The target is the alkaline proteinase inhibitor/outer membrane lipoprotein Omp19 domain-containing protein from Hyphomicrobiales.

Target sequence: MVGSIMAGWAAAGSAAAQSTPPAAAEKLPEKMSGDAIKAAWFDGRPFTALSPDGTGFVMTFTPDGKSSRKPTEKKKGLTSATGFWRAIAEGYCSRWSGQNREKCFNVRPGPDKDTVVVRFGQQMMATWKR

Starting antibody Fv, numbered sequentially along each chain: VH: QVQLQQSGAELVRPGTSVKMSCKAAGYTFTKYDMGWIKQRPGHGLEWIGDINPKKGTTNYNEKFKVKATLTADTSSVTAYMQLSSLTSEDSAIYYCTRAFLNIFAYWGQGTLVTVSA VL: DIVMTQSPSSLAMSVGQKVTLSCKSSQSLLDENYGIYPIAWYQQKPGQSPKMLVYFARLRHSGVPDRFIGSGSGTDFTLTISSVQAEDLADYFCQQGVKNTATFGAGTKLELK

Computed backbone of the complex, before any changes:
Amino acid sequence: MVGSIMAGWAAAGSAAAQSTPPAAAEKLPEKMSGDAIKAAWFDGRPFTALSPDGTGFVMTFTPDGKSSRKPTEKKKGLTSATGFWRAIAEGYCSRWSGQNREKCFNVRPGPDKDTVVVRFGQQMMATWKR
Amino acid sequence: QVQLQQSGAELVRPGTSVKMSCKAAGYTFTKYDMGWIKQRPGHGLEWIGDINPKKGTTNYNEKFKVKATLTADTSSVTAYMQLSSLTSEDSAIYYCTRAFLNIFAYWGQGTLVTVSA
Amino acid sequence: DIVMTQSPSSLAMSVGQKVTLSCKSSQSLLDENYGIYPIAWYQQKPGQSPKMLVYFARLRHSGVPDRFIGSGSGTDFTLTISSVQAEDLADYFCQQGVKNTATFGAGTKLELK
């Protein structure tokens, strides 16, 4: 079973794809604080998360620390999920049902108005759009 | 709304310099690099370089490294480009643009530079 | 040095027709540091500055109609206009942003019959 969620960031499992890049992170806008992320995105209104390979979810993060997601298209291996989130000083952490551990992400202003890019380490996992 | 307002057209002589401006509004100026693009008929669009307004660090296309100088002033929320030793090949429209990993989401209206003997 | 080759150089279309514009790069545009394709498509109407339509190969810029569809991977990228409208008369450029560079294609001129 493709038990983790797949698609774009699952491809980063290759050792070559996960080599540590140099300190290129300074080319991106600075990380958003957890408070800024909560205020802008975690208010219960839905938003779309799109991975680099085009896999999409409609997501909702509510102020009470709960989350949900639903695939934008029916695709084999993509399922709805619920979960939990918490803010941290420079990002947020979340854990979806079926995962053993939470993962923590940094969030930065995106190229377009009302977008952010969400990264696990230096890997771009999704662009959020509202 | 993001707005990039560029300075007006310039008519200048060869061998001189010109400095143009790009005033930003509608976003936090220090959060994004400012890029500069040249457009000349028959030569398409050419990236000149970009500047990080907070740090002042620059990244230039090698072709323009001697020709162009990029600066930014955070207090006036304005980016600048100076072109030196002008020739007729510098006659073009020059755009400033808000950059994200050299993806250019917002563009100024352009500054026409005409170099005429 | 990455070369961006656009085709066709021009075409004439009737309103309602599907248009597919091609952009091919001389090497893969996958940015392995970030795991994205930093490629964008721009529309430029006469007398106006360019406007971004699509970024990261497939994401539409805010306010861009759903008829503009970006796709592709590796070295081959397309912009599809699913049903051309009169206001789509313009030049269209692709652009790569890999490794702190930027290179534009030569453009495609779209004309209406």

All structures here are computer models, and the effects on binding are predicted from their interfaces rather than measured.

The first design carries VL R58->N, and predicted binding deteriorates relative to the parent sequence. The arginine, in CDR-L2, lies against the target's D53 and G54, whereas asparagine only grazes these and P52. A long, positive side chain probably suits this acidic spot better than a short, neutral one, although no salt bridge is modelled. The arginine stays.

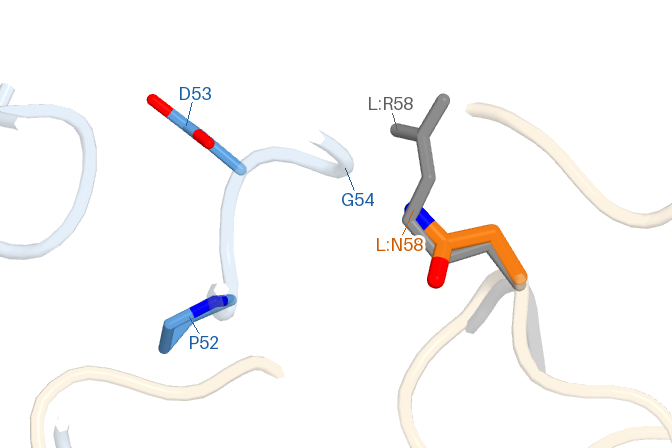
VL R58->N beside target P52, D53 and G54, with the old side chain gray, the new one orange and the target's residues blue. The close-ups each come from a single predicted structure, whose polar contacts are dashed; the discussion ignores those that don't recur across predictions.

Predicted affinity for the VH Y106->T + VL Y34->G design goes down sharply. VH Y106, in CDR-H3, hydrogen bonds to target D112 and the backbone of K113, while threonine makes no lasting contact. VL Y34, in CDR-L1, rests against target L28, R119 and M124 and forms a backbone-to-backbone hydrogen bond with M124. Glycine merely brushes the target's Q122 to M124 stretch. Either loss could be costly, and neither swap is kept.

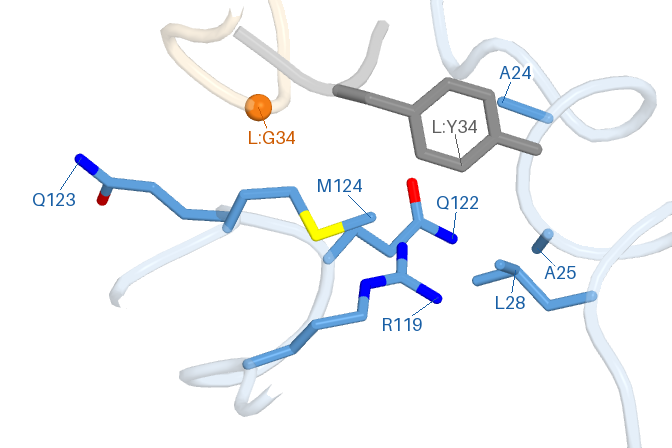
VL Y34->G with target L28, R119, Q122, Q123 and M124.

With VL Y34->F + VL Y37->F, the prediction is for much weaker binding. Each swap removes only a hydroxyl from CDR-L1. VL F34 retains the tyrosine's contacts and adds target A24, and VL position 37 has no stable hold on the target with either ring. The contacts do not explain this drop, and both tyrosines remain.

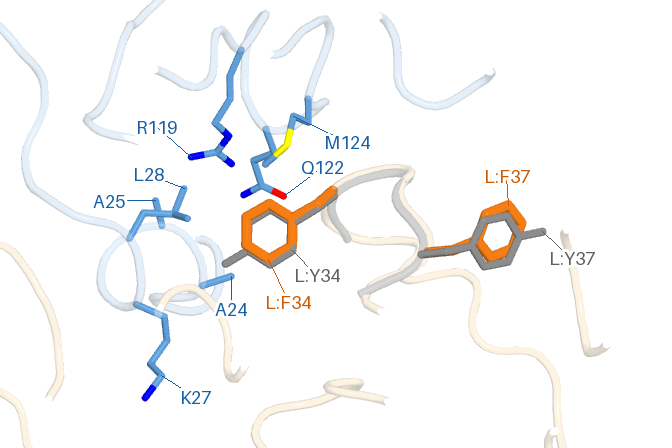
VL Y34->F + VL Y37->F near target A24, L28, R119 and M124.

Next comes VL Y55->R + VL R58->Y, for which modelled binding deteriorates severely. In the parent sequence, the framework residue VL Y55 leans on target P111 and D112, and VL R58 on D53 and G54. The new design cannot be placed reliably on the target, so its contacts are unknown. Trading a flat ring for a flexible charge beside a proline may hurt, as may losing the arginine again. Both swaps are dropped.

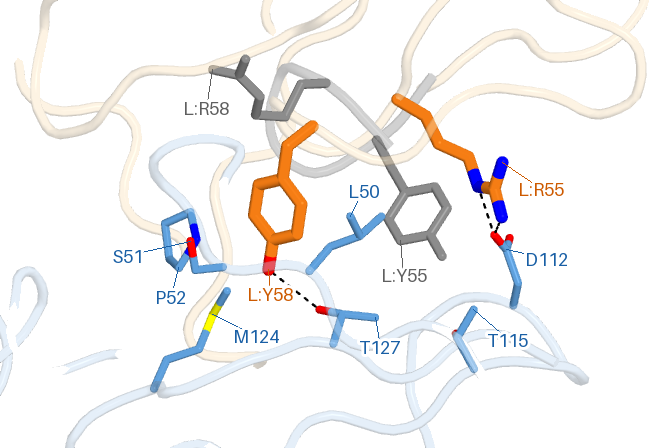
VL Y55->R + VL R58->Y with target L50, P52, D112, M124 and T127.

Computed affinity for the VH A105->T + VL L59->Q design stays about the same. In CDR-H3, alanine hardly reaches target P111, but threonine sits against it and hydrogen bonds to its backbone. In CDR-L2, leucine covers target L50 and T127, and glutamine keeps only L50. VL R58 also picks up a hydrogen bond to the backbone of target P52. Gains and losses may cancel, and the parent sequence is unchanged.

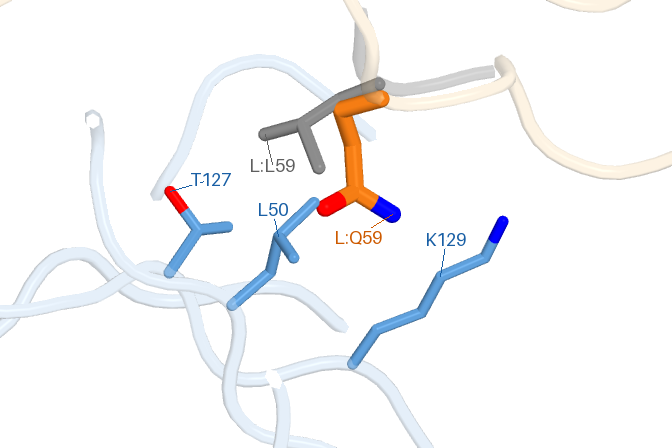
VL L59->Q with target L50, T127 and K129.

The single swap VH Y32->I brings a large predicted fall in affinity. This CDR-H1 tyrosine lies on target P29 and hydrogen bonds to the backbone of G110. Isoleucine offers neither an aromatic face for the proline nor a polar tip, which is a plausible cause, though the design yields no trustworthy complex in which to check. The tyrosine is retained.

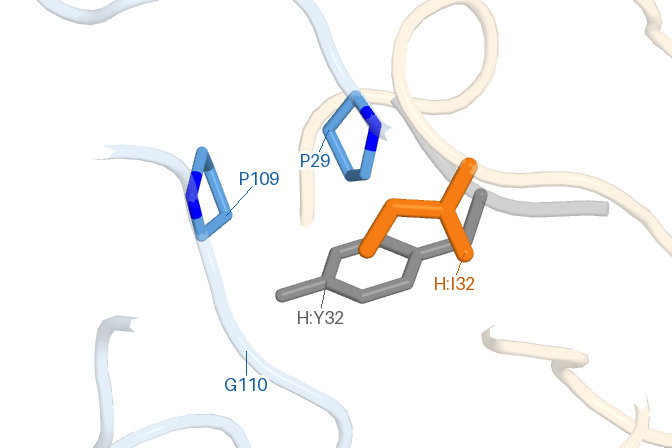
VH Y32->I near target P29, P109 and G110.

For VH K54->H, expected binding also deteriorates greatly against the parent sequence. The lysine, in CDR-H2, forms a salt bridge with target E30. Histidine is shorter and mostly uncharged at neutral pH, so it probably cannot sustain that pairing. Again the binding mode is uncertain, and the swap is discarded.

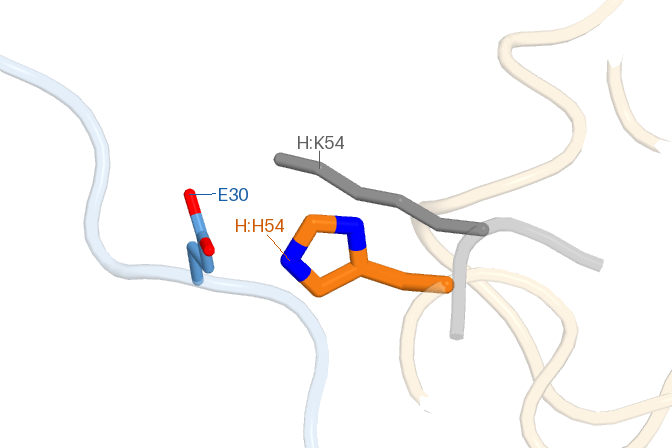
VH K54->H and target E30.

Predicted affinity for the VL F56->D + VL R60->D design goes far down. Within CDR-L2, VL F56 nestles against target P111 and M124, and VL R60 makes a backbone hydrogen bond to K129. No dependable arrangement emerges with the aspartates. A carboxylate facing proline and methionine is likely to be unfavorable, but its effect cannot be separated from the charge reversal at VL position 60. Neither carries forward.

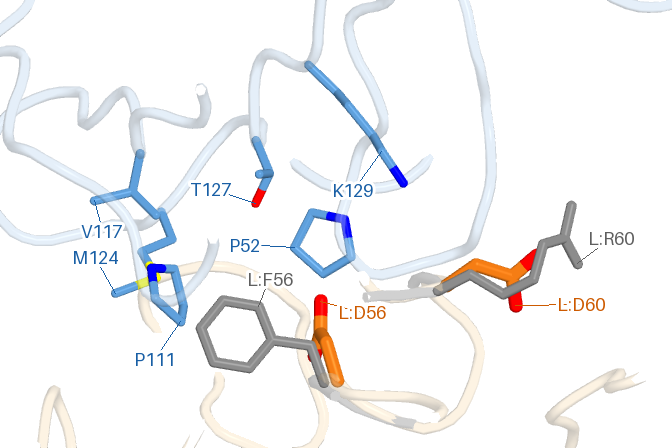
VL F56->D + VL R60->D, laid onto the earlier design's pose, with target P111, M124, T127 and K129.

VL G35->K + VL R58->S comes out with weaker computed binding. In CDR-L1, lysine settles against target Q123, which glycine scarcely touches. Serine, however, gives up the arginine's packing on target D53 and only skims P52 and G54. This echoes the asparagine result, suggesting that shortening VL R58 contributes, though the lysine may too. The parent sequence stands.

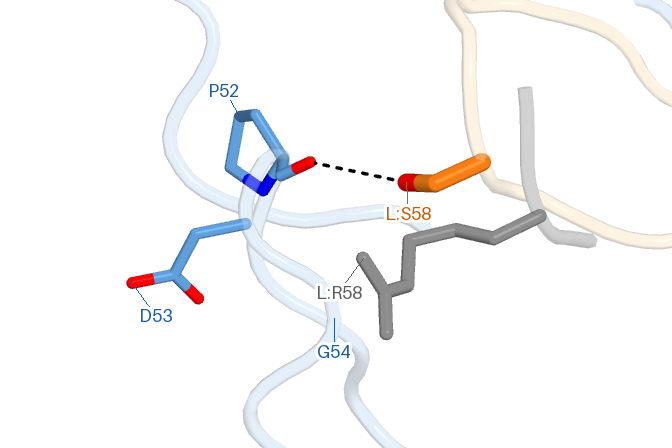
VL R58->S beside target P52, D53 and G54.

With VL H61->F, modelled binding improves over the parent sequence. The CDR-L2 histidine both touches and hydrogen bonds to target D112, and phenylalanine keeps only the packing. Neighboring VL S62 gains a hydrogen bond to D112 and VL R58 gains one to the backbone of target P52, while VL F56 loses contact with P111. The ring may supply a better fit while the serine takes over the polar role. This design becomes the parent sequence.

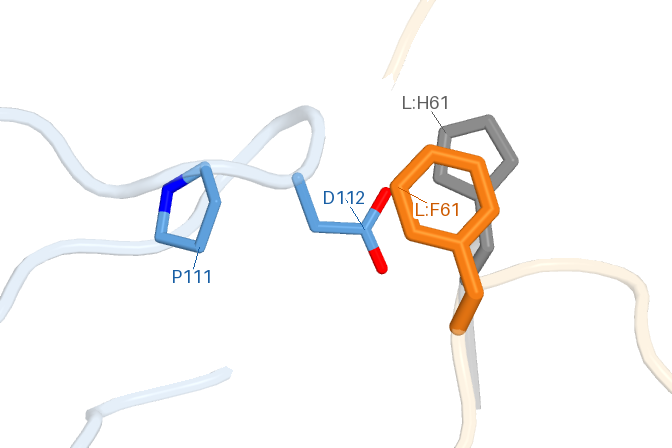
VL H61->F with target P111 and D112.

Predicted affinity for the VH K31->L + VL N33->R design goes up. In CDR-H1, leucine sits on target P29, which lysine barely reaches, a natural pairing of nonpolar surfaces. In CDR-L1, asparagine only grazes target Q122 and Q123. Arginine lies along E26 and Q122, forms a salt bridge with E26, hydrogen bonds to Q122 and the A24 backbone, and makes a backbone hydrogen bond to Q123. Its length and charge look well suited to this site, but the credit belongs to the pair, and both swaps join the parent sequence.

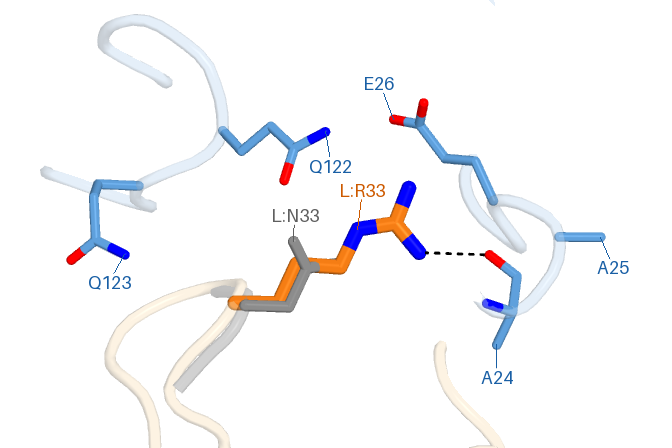
VL N33->R among target A24, E26, Q122 and Q123.

For VH D33->Q + VH A105->S, the prediction is tighter binding. The CDR-H1 aspartate has a salt bridge with target K27, and glutamine simply rests against that lysine. Around it, VH D50 and VH N59 now contact K27, and VH L101 gains a backbone-to-backbone hydrogen bond with it. The serine hydrogen bonds to the backbone of target P111, as threonine did earlier. Better enclosure of K27, the serine's bond or both may outweigh the lost charge pair. Both swaps enter the parent sequence.

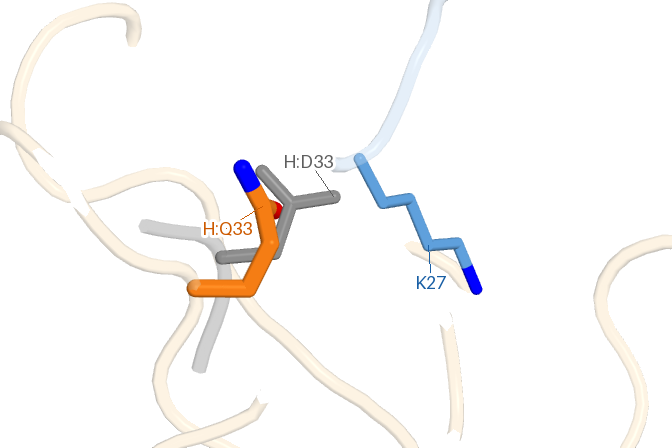
VH D33->Q beside target K27.

Relative to this parent sequence, VH Q33->R + VH L101->Q makes computed binding deteriorate. Arginine still touches target K27, and the CDR-H3 glutamine preserves leucine's backbone bond to K27 and its contact with L28. Elsewhere, VL Y34 gains target Q122, but VH D50 loses K27, VH F100 loses M124, and VL E32 loses its backbone bond to Q123. A positive charge beside lysine and a polar group beside leucine are both plausible liabilities. Neither is adopted.

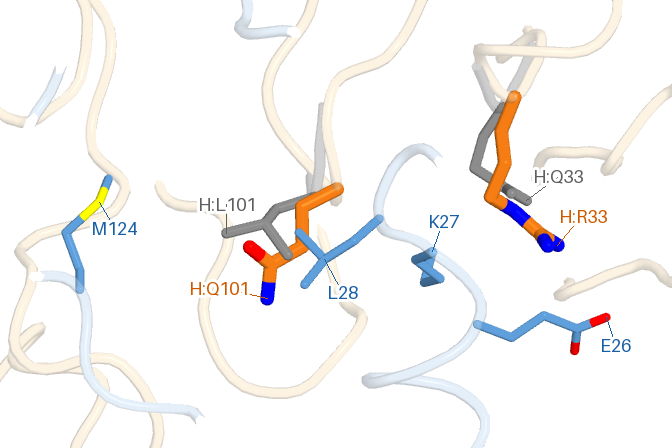
VH Q33->R + VH L101->Q with target E26, K27, L28 and M124.

Expected affinity for the VH F100->M + VL G35->S design goes down. The CDR-H3 phenylalanine spans target L28, P29, G110, P111, V117 and M124. Methionine covers most of this and adds P109, but misses M124. Serine touches target Q123, yet VL E32 and VL R33 lose their backbone bonds to it, and VL Y34 no longer packs against M124. Losing the broad ring or the flexible glycine could loosen this region, and both swaps are set aside.

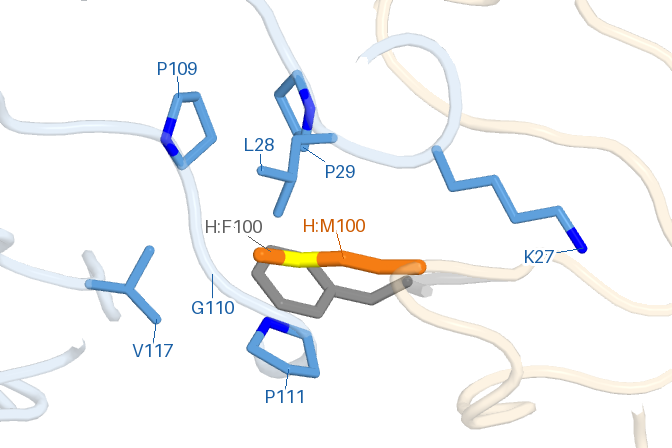
VH F100->M with target L28, P29, P109, G110, P111 and V117.

VH F100->I + VL R58->L gives a steep predicted drop in binding. Isoleucine reaches neither V117 nor M124 of the target, while leucine still contacts D53 as the arginine does, without its charge. Further off, VH D50 loses packing on target K27, VL R33 loses packing on E26, and VL E32 loses its bond to Q123. An underfilled hydrophobic patch is a likely factor, though the leucine may share the blame. The parent sequence is kept.

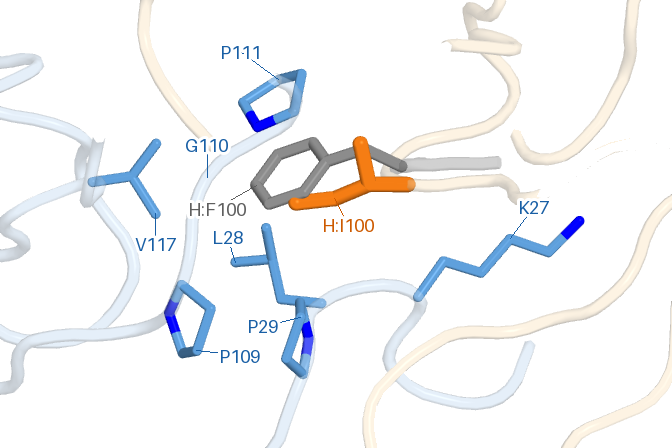
VH F100->I with target L28, P29, G110, P111 and V117.

The best design overall carries VH K31->L + VH D33->Q + VH A105->S + VL N33->R + VL H61->F. It has a confidently modelled interface and is predicted to bind far better than the starting Fv.

Its sequence: VH: QVQLQQSGAELVRPGTSVKMSCKAAGYTFTLYQMGWIKQRPGHGLEWIGDINPKKGTTNYNEKFKVKATLTADTSSVTAYMQLSSLTSEDSAIYYCTRAFLNIFSYWGQGTLVTVSA VL: DIVMTQSPSSLAMSVGQKVTLSCKSSQSLLDERYGIYPIAWYQQKPGQSPKMLVYFARLRFSGVPDRFIGSGSGTDFTLTISSVQAEDLADYFCQQGVKNTATFGAGTKLELK

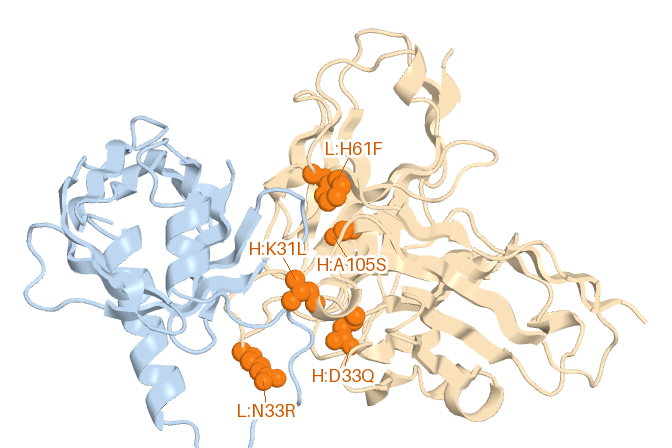
The whole final complex, with the target pale blue, the Fv pale orange and the side chains that differ from the start as orange spheres.

For this target, the predictions favor aromatic cover over the patch formed by L28, P29, P111, V117 and M124, supplied by VH F100, VH Y32, VL Y34, VL Y55 and VL F56, with nonpolar support from VH L31 and VH L101. They favor long, positive side chains at the acidic sites: VH K54 at target E30, VL R33 at E26 and VL R58 beside D53. Target K27 is best surrounded by neutral glutamine at VH position 33, with VH D50 providing the salt bridge. The target's P111 and D112 loop suits phenylalanine at VL position 61 and small hydroxyl side chains at VH 105 and VL 62.

The models argue against shrinking the aromatic residues or replacing them with charged ones, removing those positive charges, and putting arginine beside target K27. They also counsel leaving VL G35 and the CDR-L1 tyrosine hydroxyls alone. Only the preferences at VH 32, VH 54, VL 58 and VL 61 rest on single swaps, so the others are more tentative.